Side-chain replacements in a nanobody designed against ComFB

The target is competence protein ComFB from Deferribacterales, possibly a single domain of it.

Target sequence: MAKINIYDVEKIKNINEKRVWDLLVQFYETHSEYCTCRDCILDVVSITLNTIPPHYQVSDDPAPAIKKISDEDILKTIKEAADRVAKYPHHI

Starting nanobody, numbered sequentially along the chain: QVQLVESVGGLVQPGDSLRLSCAASGPTSRGFRRAWFRQVPGKEREFVSHILFEELTVYADSVEGRFTISRDSAKRTVYLQMNTLAPEDTAAYYCAAGRSVSLSDTPPEDYDSWGQGTLVTVSS

Predicted complex (target, then binder):
């Protein structure tokens, strides 16, 4: 059985996580109608990440032939998640 | 072009506290990503802390528990409360603003606006 160094395991990342956070900031810059408290933001991120396809890869060995979801489709998903959170907020 | 202006720093003694502020002006963004960095002469800029949205905060290990980042969105101002200061905290402190986000590390190239820096000296 091959040994796995703990640092090798840490190289496996869902590359869509950073993309979602970056696009989230962009989205809220132009959409002031939504609550930006911690719980609402974390709910929007969680819903978005659970909705879009996961894209795990080893950071120095990209997965071939897997098409990335577009930034536009991530932003659409963020808007849908933000609308859902606005209907069922945690902080009333 | 967001313009960032830090408060005046200072000369303090070990164990003292100091609060820095960074006011944003100019057109634009709601400023959801703000950070503090510091630089000792002869070294590269070192991440200190960032705040994302209202209250999502990250701290460098060297300052966690001693420093607190906060914001006042109405004043477009971010603060760094520095408690229990030690000589190794002596540095030029820079505030930054950006549009990219990392929850675990924040290299300086992720920020596109910077203050001029303010010197904090902790006497030995």
């Amino acid at each position: 059985m091959a040994k796995i160094n703990i640092y090798d395991v840490e190289k496996i990342k869902n590359i869509n996580e950073k993309r979602v956070w970056d696009l989230l900031v962009q989205f809220y810059e132009t959409h002031s109608e939504y609550c930006t408290c911690r719980d609402c933001i974390l709910d929007v991120v969680s819903i978005t990440l659970n909705t879009i396809p996961p894209h795990y890869q080893v950071s120095d060995d990209p997965a071939p032939a897997i098409k990335k979801i577009s930034d536009e489709d991530i932003l659409k998903t963020i808007k849908e998640a933000a609308d859902r959170v606005a209907k069922y907020p945690h902080h009333i | 072009q967001v313009q960032l202006v830090e408060s005046v720093g200072g000369l303090v003694q070990p164990g003292d506290s100091l609060r820095l502020s960074c006011a944003a002006s100019g057109p634009t963004s709601r400023g959801f990503r703000r950070a503090w960095f510091r630089q000792v002469p002869g070294k590269e800029r070192e991440f200190v802390s960032h705040i994302l949205f209202e209250e999502l905060t990250v701290y460098a290990d060297s300052v966690e528990g001693r420093f607190t980042i906060s914001r006042d969105s109405a004043k477009r101002t971010v603060y760094l409360q520095m408690n229990t200061l030690a000589p190794e905290d002596t540095a030029a402190y820079y505030c930054a603003a950006g549009r990219s986000v990392s929850l675990s590390d924040t290299p300086p190239e992720d920020y596109d606006s910077w203050g001029q820096g303010t010197l904090v000296t902790v006497s030995s």

All structures and outcomes here are a structural model's predictions, plausible but never checked by measurement.

The first candidate carried G31N/E55F in the binder and ranked higher than the starting design. In CDR2, E55 had lain against the target's R38 and hydrogen bonded to its backbone. F55 gave up that bond but covered I41 and L42 as well as R38, suggesting that this helical patch suited a hydrophobic ring better than a carboxylate. In CDR1, G31 had only grazed the target's E29, whereas N31 made a backbone hydrogen bond to it. The binder's E54 lost contact with the target's T36. Either replacement could have supplied the gain, and both were carried forward in the running best.

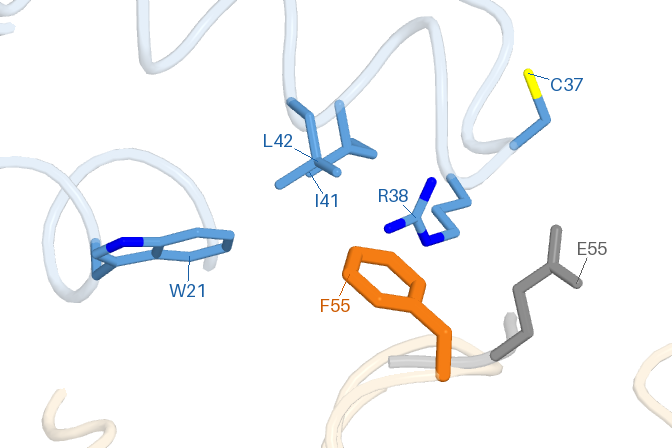
E55F near the target's W21, R38, I41 and L42, with the old side chain gray, the new one orange and target residues blue. The close-ups each come from a single predicted structure, whose polar contacts are dashed; the description keeps to bonds found in a majority of the models.

F32L/R99I/V101G was predicted to improve binding over that design. In CDR1, L32 kept the packing on the target's Y28 and E29 and the backbone bond to E29, but no longer reached T36. The binder's R30 gained hydrogen bonds to T36 and to the target's backbone at H31 and Y34, perhaps because leucine left it more room. In CDR3, I99 brushed the target's V25 where arginine had made no lasting contact, and G101 formed a backbone bond to D22, which valine had hardly touched. All three replacements were kept, and this became the running best.

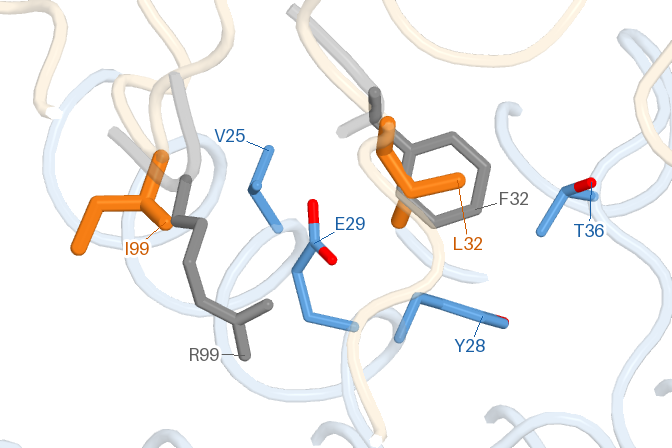
F32L and R99I with the target's V25, Y28, E29 and T36.

With F53L/F55W/S102R, predicted affinity was lower than for the running best. The binder's F53, in CDR2, had spread across the target's W21, L24, V25, Y28, T36 and I41, and the smaller leucine lost Y28. W55 retained the phenylalanine's contacts, adding C37 and a hydrogen bond to the backbone of T36. In CDR3, R102 only skimmed the target's D22, as serine had. The lost aromatic contact was a plausible cost, though the binder's S29 also lost its bond to the target's E29. None of these replacements was kept.

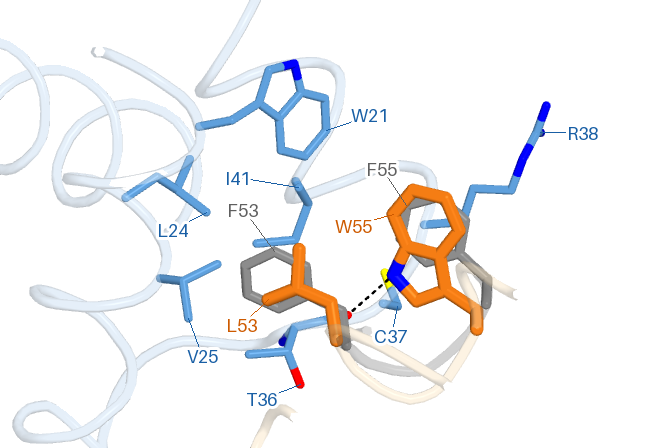
F53L and F55W among the target's W21, L24, V25, T36, R38 and I41.

The candidate N31F/I99L/S100F ranked lower and was set aside. F31 preserved the backbone bond to the target's E29, which needs no particular side chain. In CDR3, L99 rested against E29 instead of brushing V25, and F100 merely grazed V25. The added hydrophobic bulk apparently found little to bury itself against, while the binder's E54 lost the hydrogen bond to T36 that it had recovered in the running best.

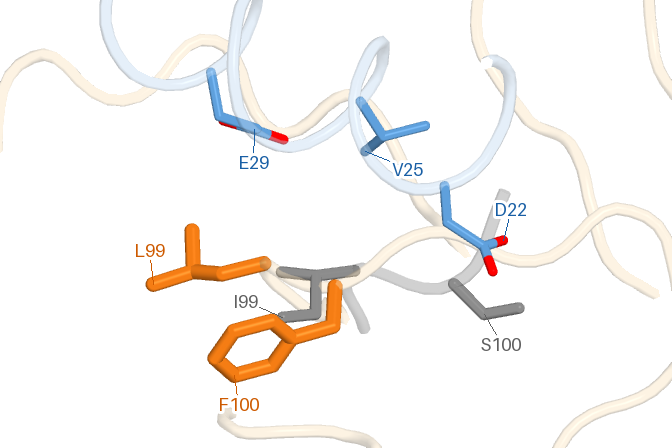
I99L and S100F beside the target's D22, V25 and E29.

N31F/F55E was predicted to destabilize the complex greatly. Back at position 55, glutamate bonded to the backbone of the target's R38 but left I41 and L42. Its charge might look like a good match for arginine, yet covering the hydrophobic residues seemed to matter more. F31 now packed on the target's Y28 and T36, and the binder's R30 lost its bonds to T36 and the neighbouring loop backbone, so CDR1 may have shared the blame.

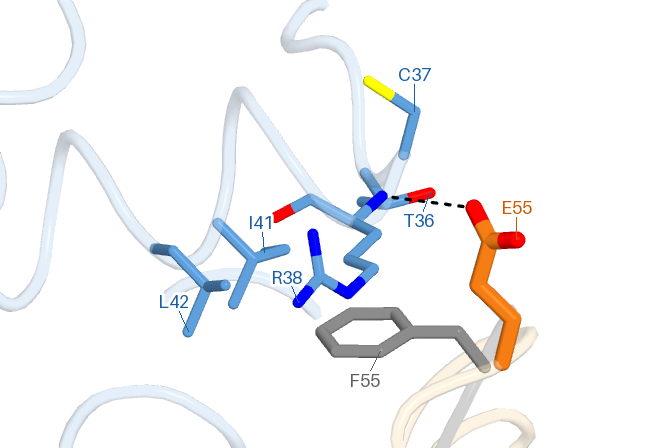
F55E with the target's T36, C37, R38, I41 and L42.

For N31G/L32F/G101S, predicted affinity was much lower. G31 lost the backbone bond to the target's E29, F32 reached T36 again, and S101 traded glycine's backbone bond to D22 for simple packing. The binder's S29 also lost its bond to E29, and R30 let go of the target's backbone at H31 and Y34. Since F55 was still present, it evidently could not make up for these changes in the other loops.

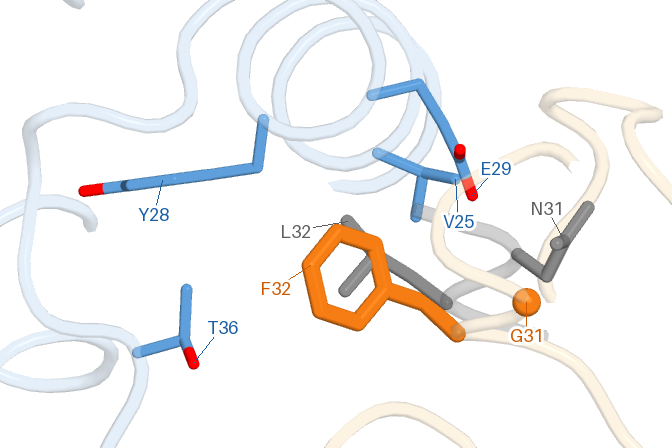
L32F and N31G near the target's V25, Y28, E29 and T36.

L32K/F55E/L103S ranked far below the running best. Lysine at 32 made no lasting contact, despite the acidic E29 nearby on the target, where leucine had packed on both Y28 and E29. E55 touched only R38, and S103 in CDR3 lost the leucine's contact with the target's W21. The binder's L52 and L56 picked up some packing, but stripping hydrophobic side chains from all three loops probably cost much more.

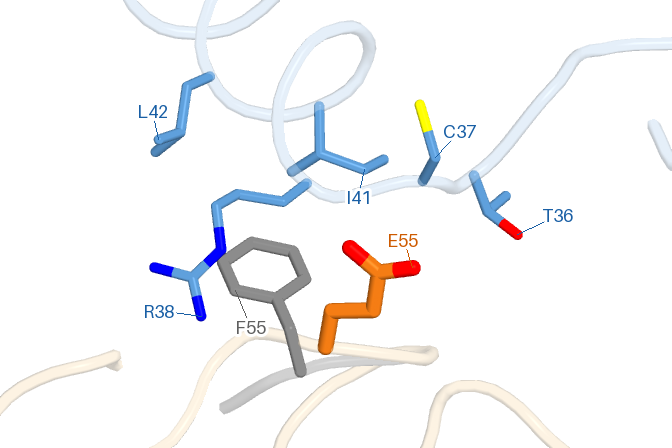
F55E alongside the target's T36, C37, R38, I41 and L42.

The pair L32F/F55E was predicted to impair binding severely. F32 lay on the target's E29 alone, without Y28, and E55 again bonded to the R38 backbone while abandoning I41 and L42. The binder's R30 lost its bonds to the target's H31 and Y34. A new hydrogen bond from the binder's S100 to the target's D22 did not appear to offset the poorer packing.

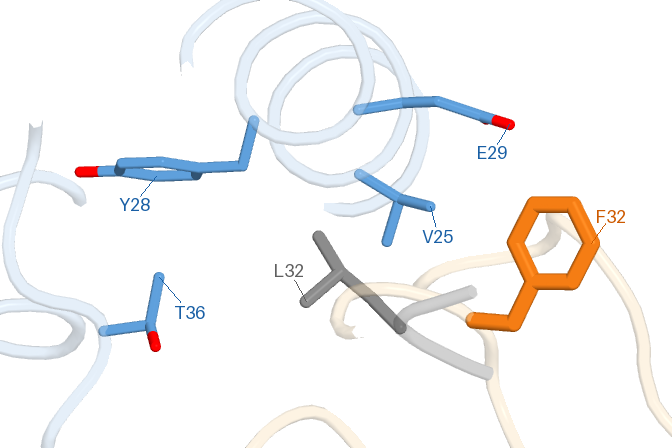
L32F with the target's V25, Y28, E29 and T36.

N31G/L32F/F55E restored three starting residues and ranked much lower than the running best. G31 and F32 both lacked backbone bonds to the target's E29, although F32 packed on Y28, E29 and T36. E55 rested on R38 only. The binder's R30 bonded to the backbone of Y28 in place of H31, Y34 and T36. I99 and G101 were still present, so those CDR3 replacements were not enough to hold the rank by themselves.

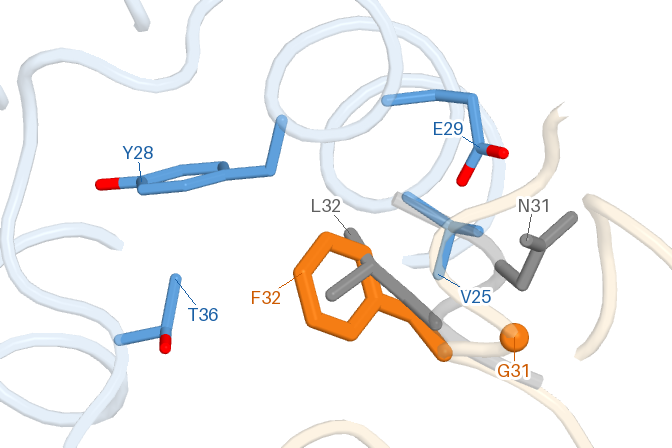
L32F and N31G shown against the target's V25, Y28, E29 and T36.

Predicted affinity fell steeply with L32T/G98L/S100G. The short, polar T32 had no lasting contact with the target. In CDR3, L98 lost the glycine's faint touch on the target's E29, and G100 skimmed E29 instead of D22 and V25. The binder's S29, R30 and N31 all lost hydrogen bonds to E29, while S104 gained one to the target's K18. This suggested that L32 helped seat the whole of CDR1, though the CDR3 replacements could also have shifted it.

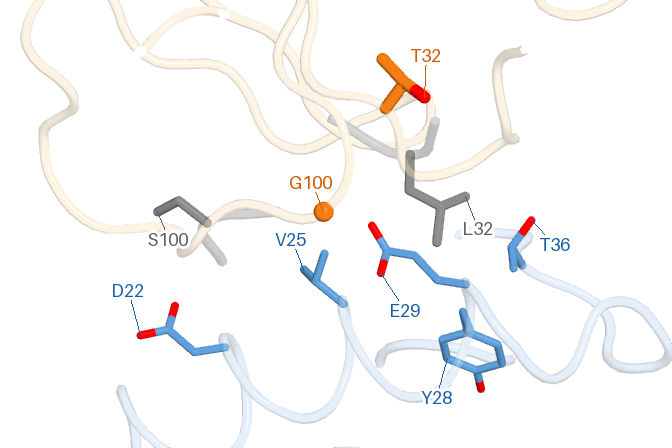
L32T and S100G near the target's D22, V25, Y28, E29 and T36.

S29N/F55A/S100I ranked far lower, and the model could not place it reliably on the target, leaving no new contacts to interpret. The binder's S29 in CDR1 had hydrogen bonded to the target's E29, while S100 had been peripheral. Alanine is too short to span R38, I41 and L42 as F55 had, which made it a likely contributor.

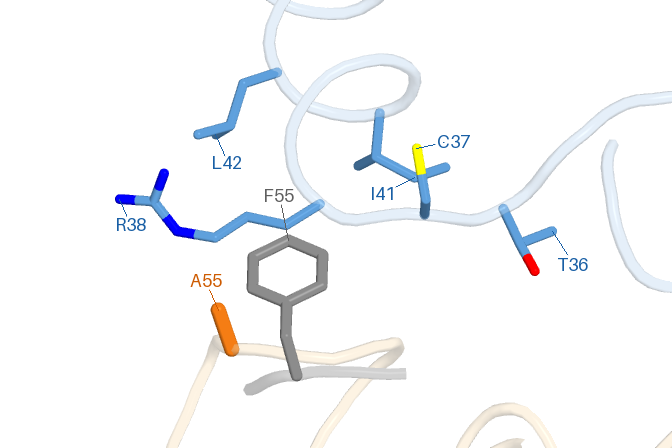
F55A with the target's T36, C37, R38, I41 and L42.

N31Y/L32R/S102N was predicted to impair binding greatly, and its position on the target was also uncertain. It exchanged the leucine that had packed on the target's Y28 for a long, charged side chain and put a bulky ring beside it. S102 had scarcely met the target, so disruption of CDR1 seemed the likelier cause, but no contacts could confirm that.

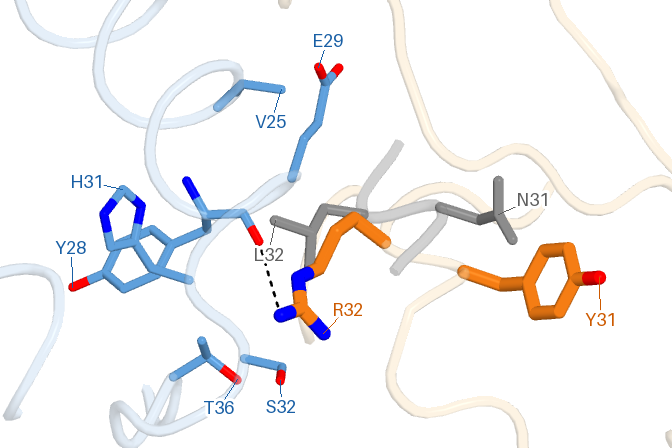
L32R and N31Y near the target's Y28, E29, H31, S32 and T36.

The candidate R30Y/F55W/G101F had lower predicted affinity than the running best. Y30 kept the backbone bond to the target's E29 but lost arginine's bonds to H31, Y34 and T36 and its packing on S32. W55 again added C37 and a bond to the T36 backbone, and F101 made backbone bonds to the target's K18 and D22 while packing on W21. Meanwhile the binder's F53 slipped off W21 and V25. The larger rings may have gained their contacts at the expense of existing ones.

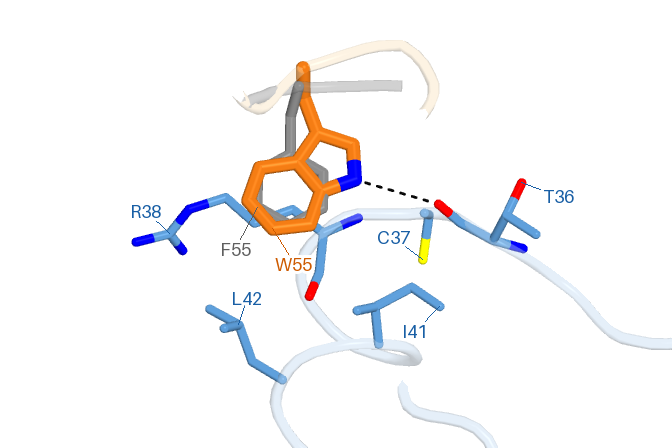
F55W beside the target's T36, C37, R38, I41 and L42.

F55G/G98Y was predicted to be strongly destabilizing, and no dependable bound arrangement emerged. Glycine removed the side chain that had covered the target's R38, I41 and L42, while tyrosine added bulk where G98 had just brushed E29. Either could have been responsible, and the contacts offered no way to tell.

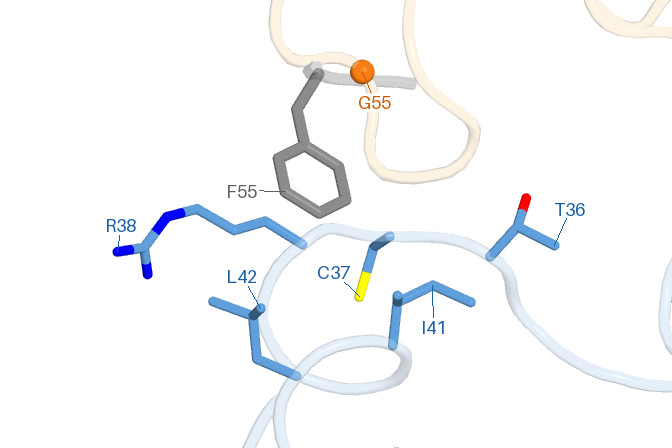
F55G laid onto the earlier design's pose, with the target's T36, C37, R38, I41 and L42.

F53W/F55Y/S102A ranked far lower, again without a trustworthy placement. Both CDR2 replacements remained aromatic, but tryptophan may have been too large for the space F53 had filled between the target's helices, and tyrosine may have brought a hydroxyl too near I41 and L42. A102 replaced a serine that had only grazed D22. Aromatic character alone was apparently insufficient.

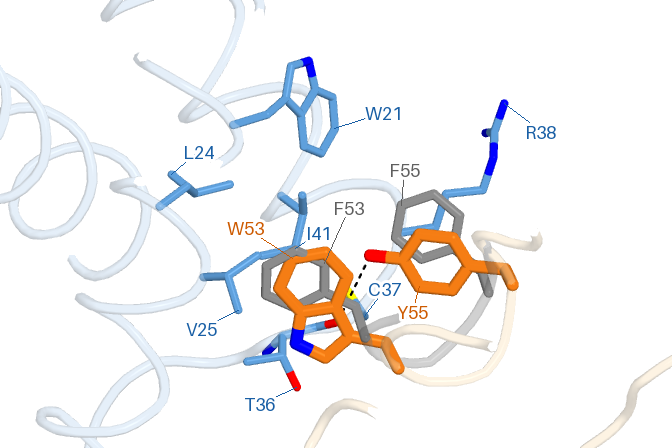
F53W and F55Y among the target's W21, L24, V25, T36, R38 and I41.

T28N/I99P left predicted affinity essentially unchanged, and the running best was retained. In CDR1, N28 brushed the target's E29 where threonine had made no lasting contact, and P99 lightly touched D22 and V25, so both positions looked peripheral. The binder's R30 lost its bonds to the target's H31, Y34 and T36 with no evident penalty, a reason not to blame earlier drops on those bonds alone.

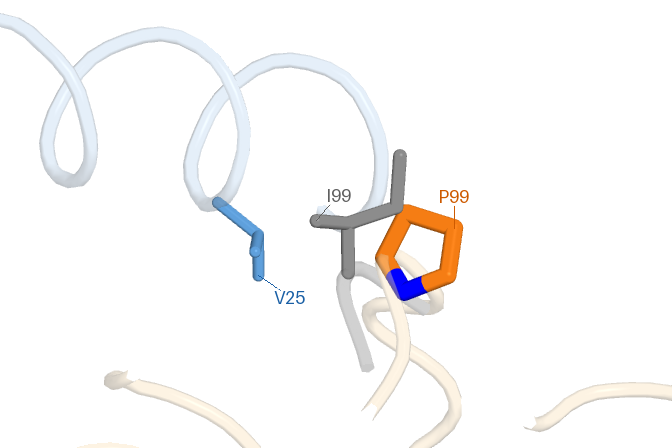
I99P next to the target's V25.

T28S/E54Q/F55L was predicted to impair binding heavily. S28 stayed clear of the target, like the threonine before it. In CDR2, Q54 lost the glutamate's hydrogen bond and packing on the target's T36, only skimming T36, C37 and R38. L55 was hydrophobic but reached only R38, missing I41 and L42. Both CDR2 replacements looked conservative, yet each gave up specific contacts and could have contributed.

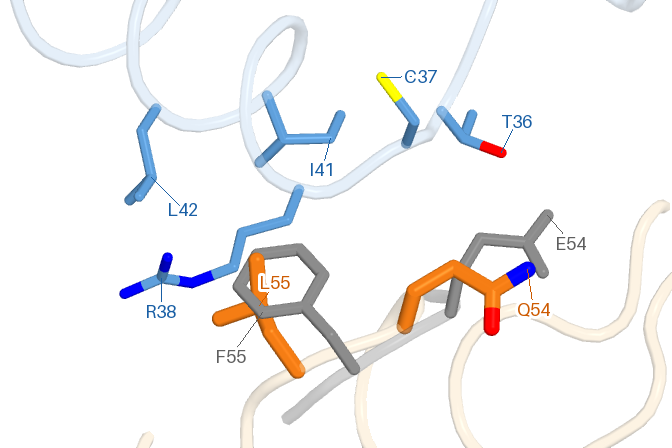
F55L and E54Q with the target's T36, C37, R38, I41 and L42.

The best design overall was the second candidate, carrying G31N/F32L/E55F/R99I/V101G relative to the start. It ranked far higher than the starting design, and its predicted interface was of moderate confidence.

Final sequence: QVQLVESVGGLVQPGDSLRLSCAASGPTSRNLRRAWFRQVPGKEREFVSHILFEFLTVYADSVEGRFTISRDSAKRTVYLQMNTLAPEDTAAYYCAAGISGSLSDTPPEDYDSWGQGTLVTVSS

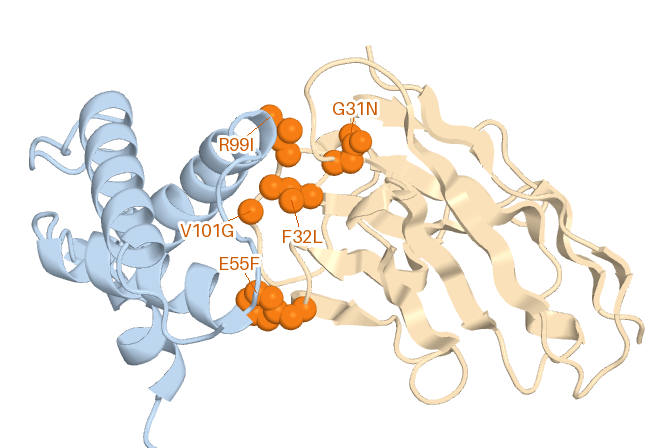
The whole final complex, with the target pale blue, the binder pale orange and the side chains that differ from the start as orange spheres.

Because replacements always came in groups, the preferences at single positions remain inferences. The predictions favored a hydrophobic centre in CDR2, with the binder's F53 spanning the target's W21, L24, V25, Y28, T36 and I41, and F55 covering R38, I41 and L42. Around these, they favored E54 bonding to T36, L52 on V25, and L56 and L103 on W21. In CDR1 they favored a medium-sized hydrophobic L32 against Y28, with S29, R30, N31 and L32 hydrogen bonding to the target's E29, mostly through their backbones. In CDR3, G101 suited a backbone bond to D22, while position 99, like 28 in CDR1, appeared more tolerant.

The predictions disfavored candidates that replaced either CDR2 phenylalanine, even with another aromatic, put a polar or charged side chain at 32, or added bulk at 98 or 100. Above all, they favored keeping the target's hydrophobic surface covered over offering charged partners to its R38 and E29.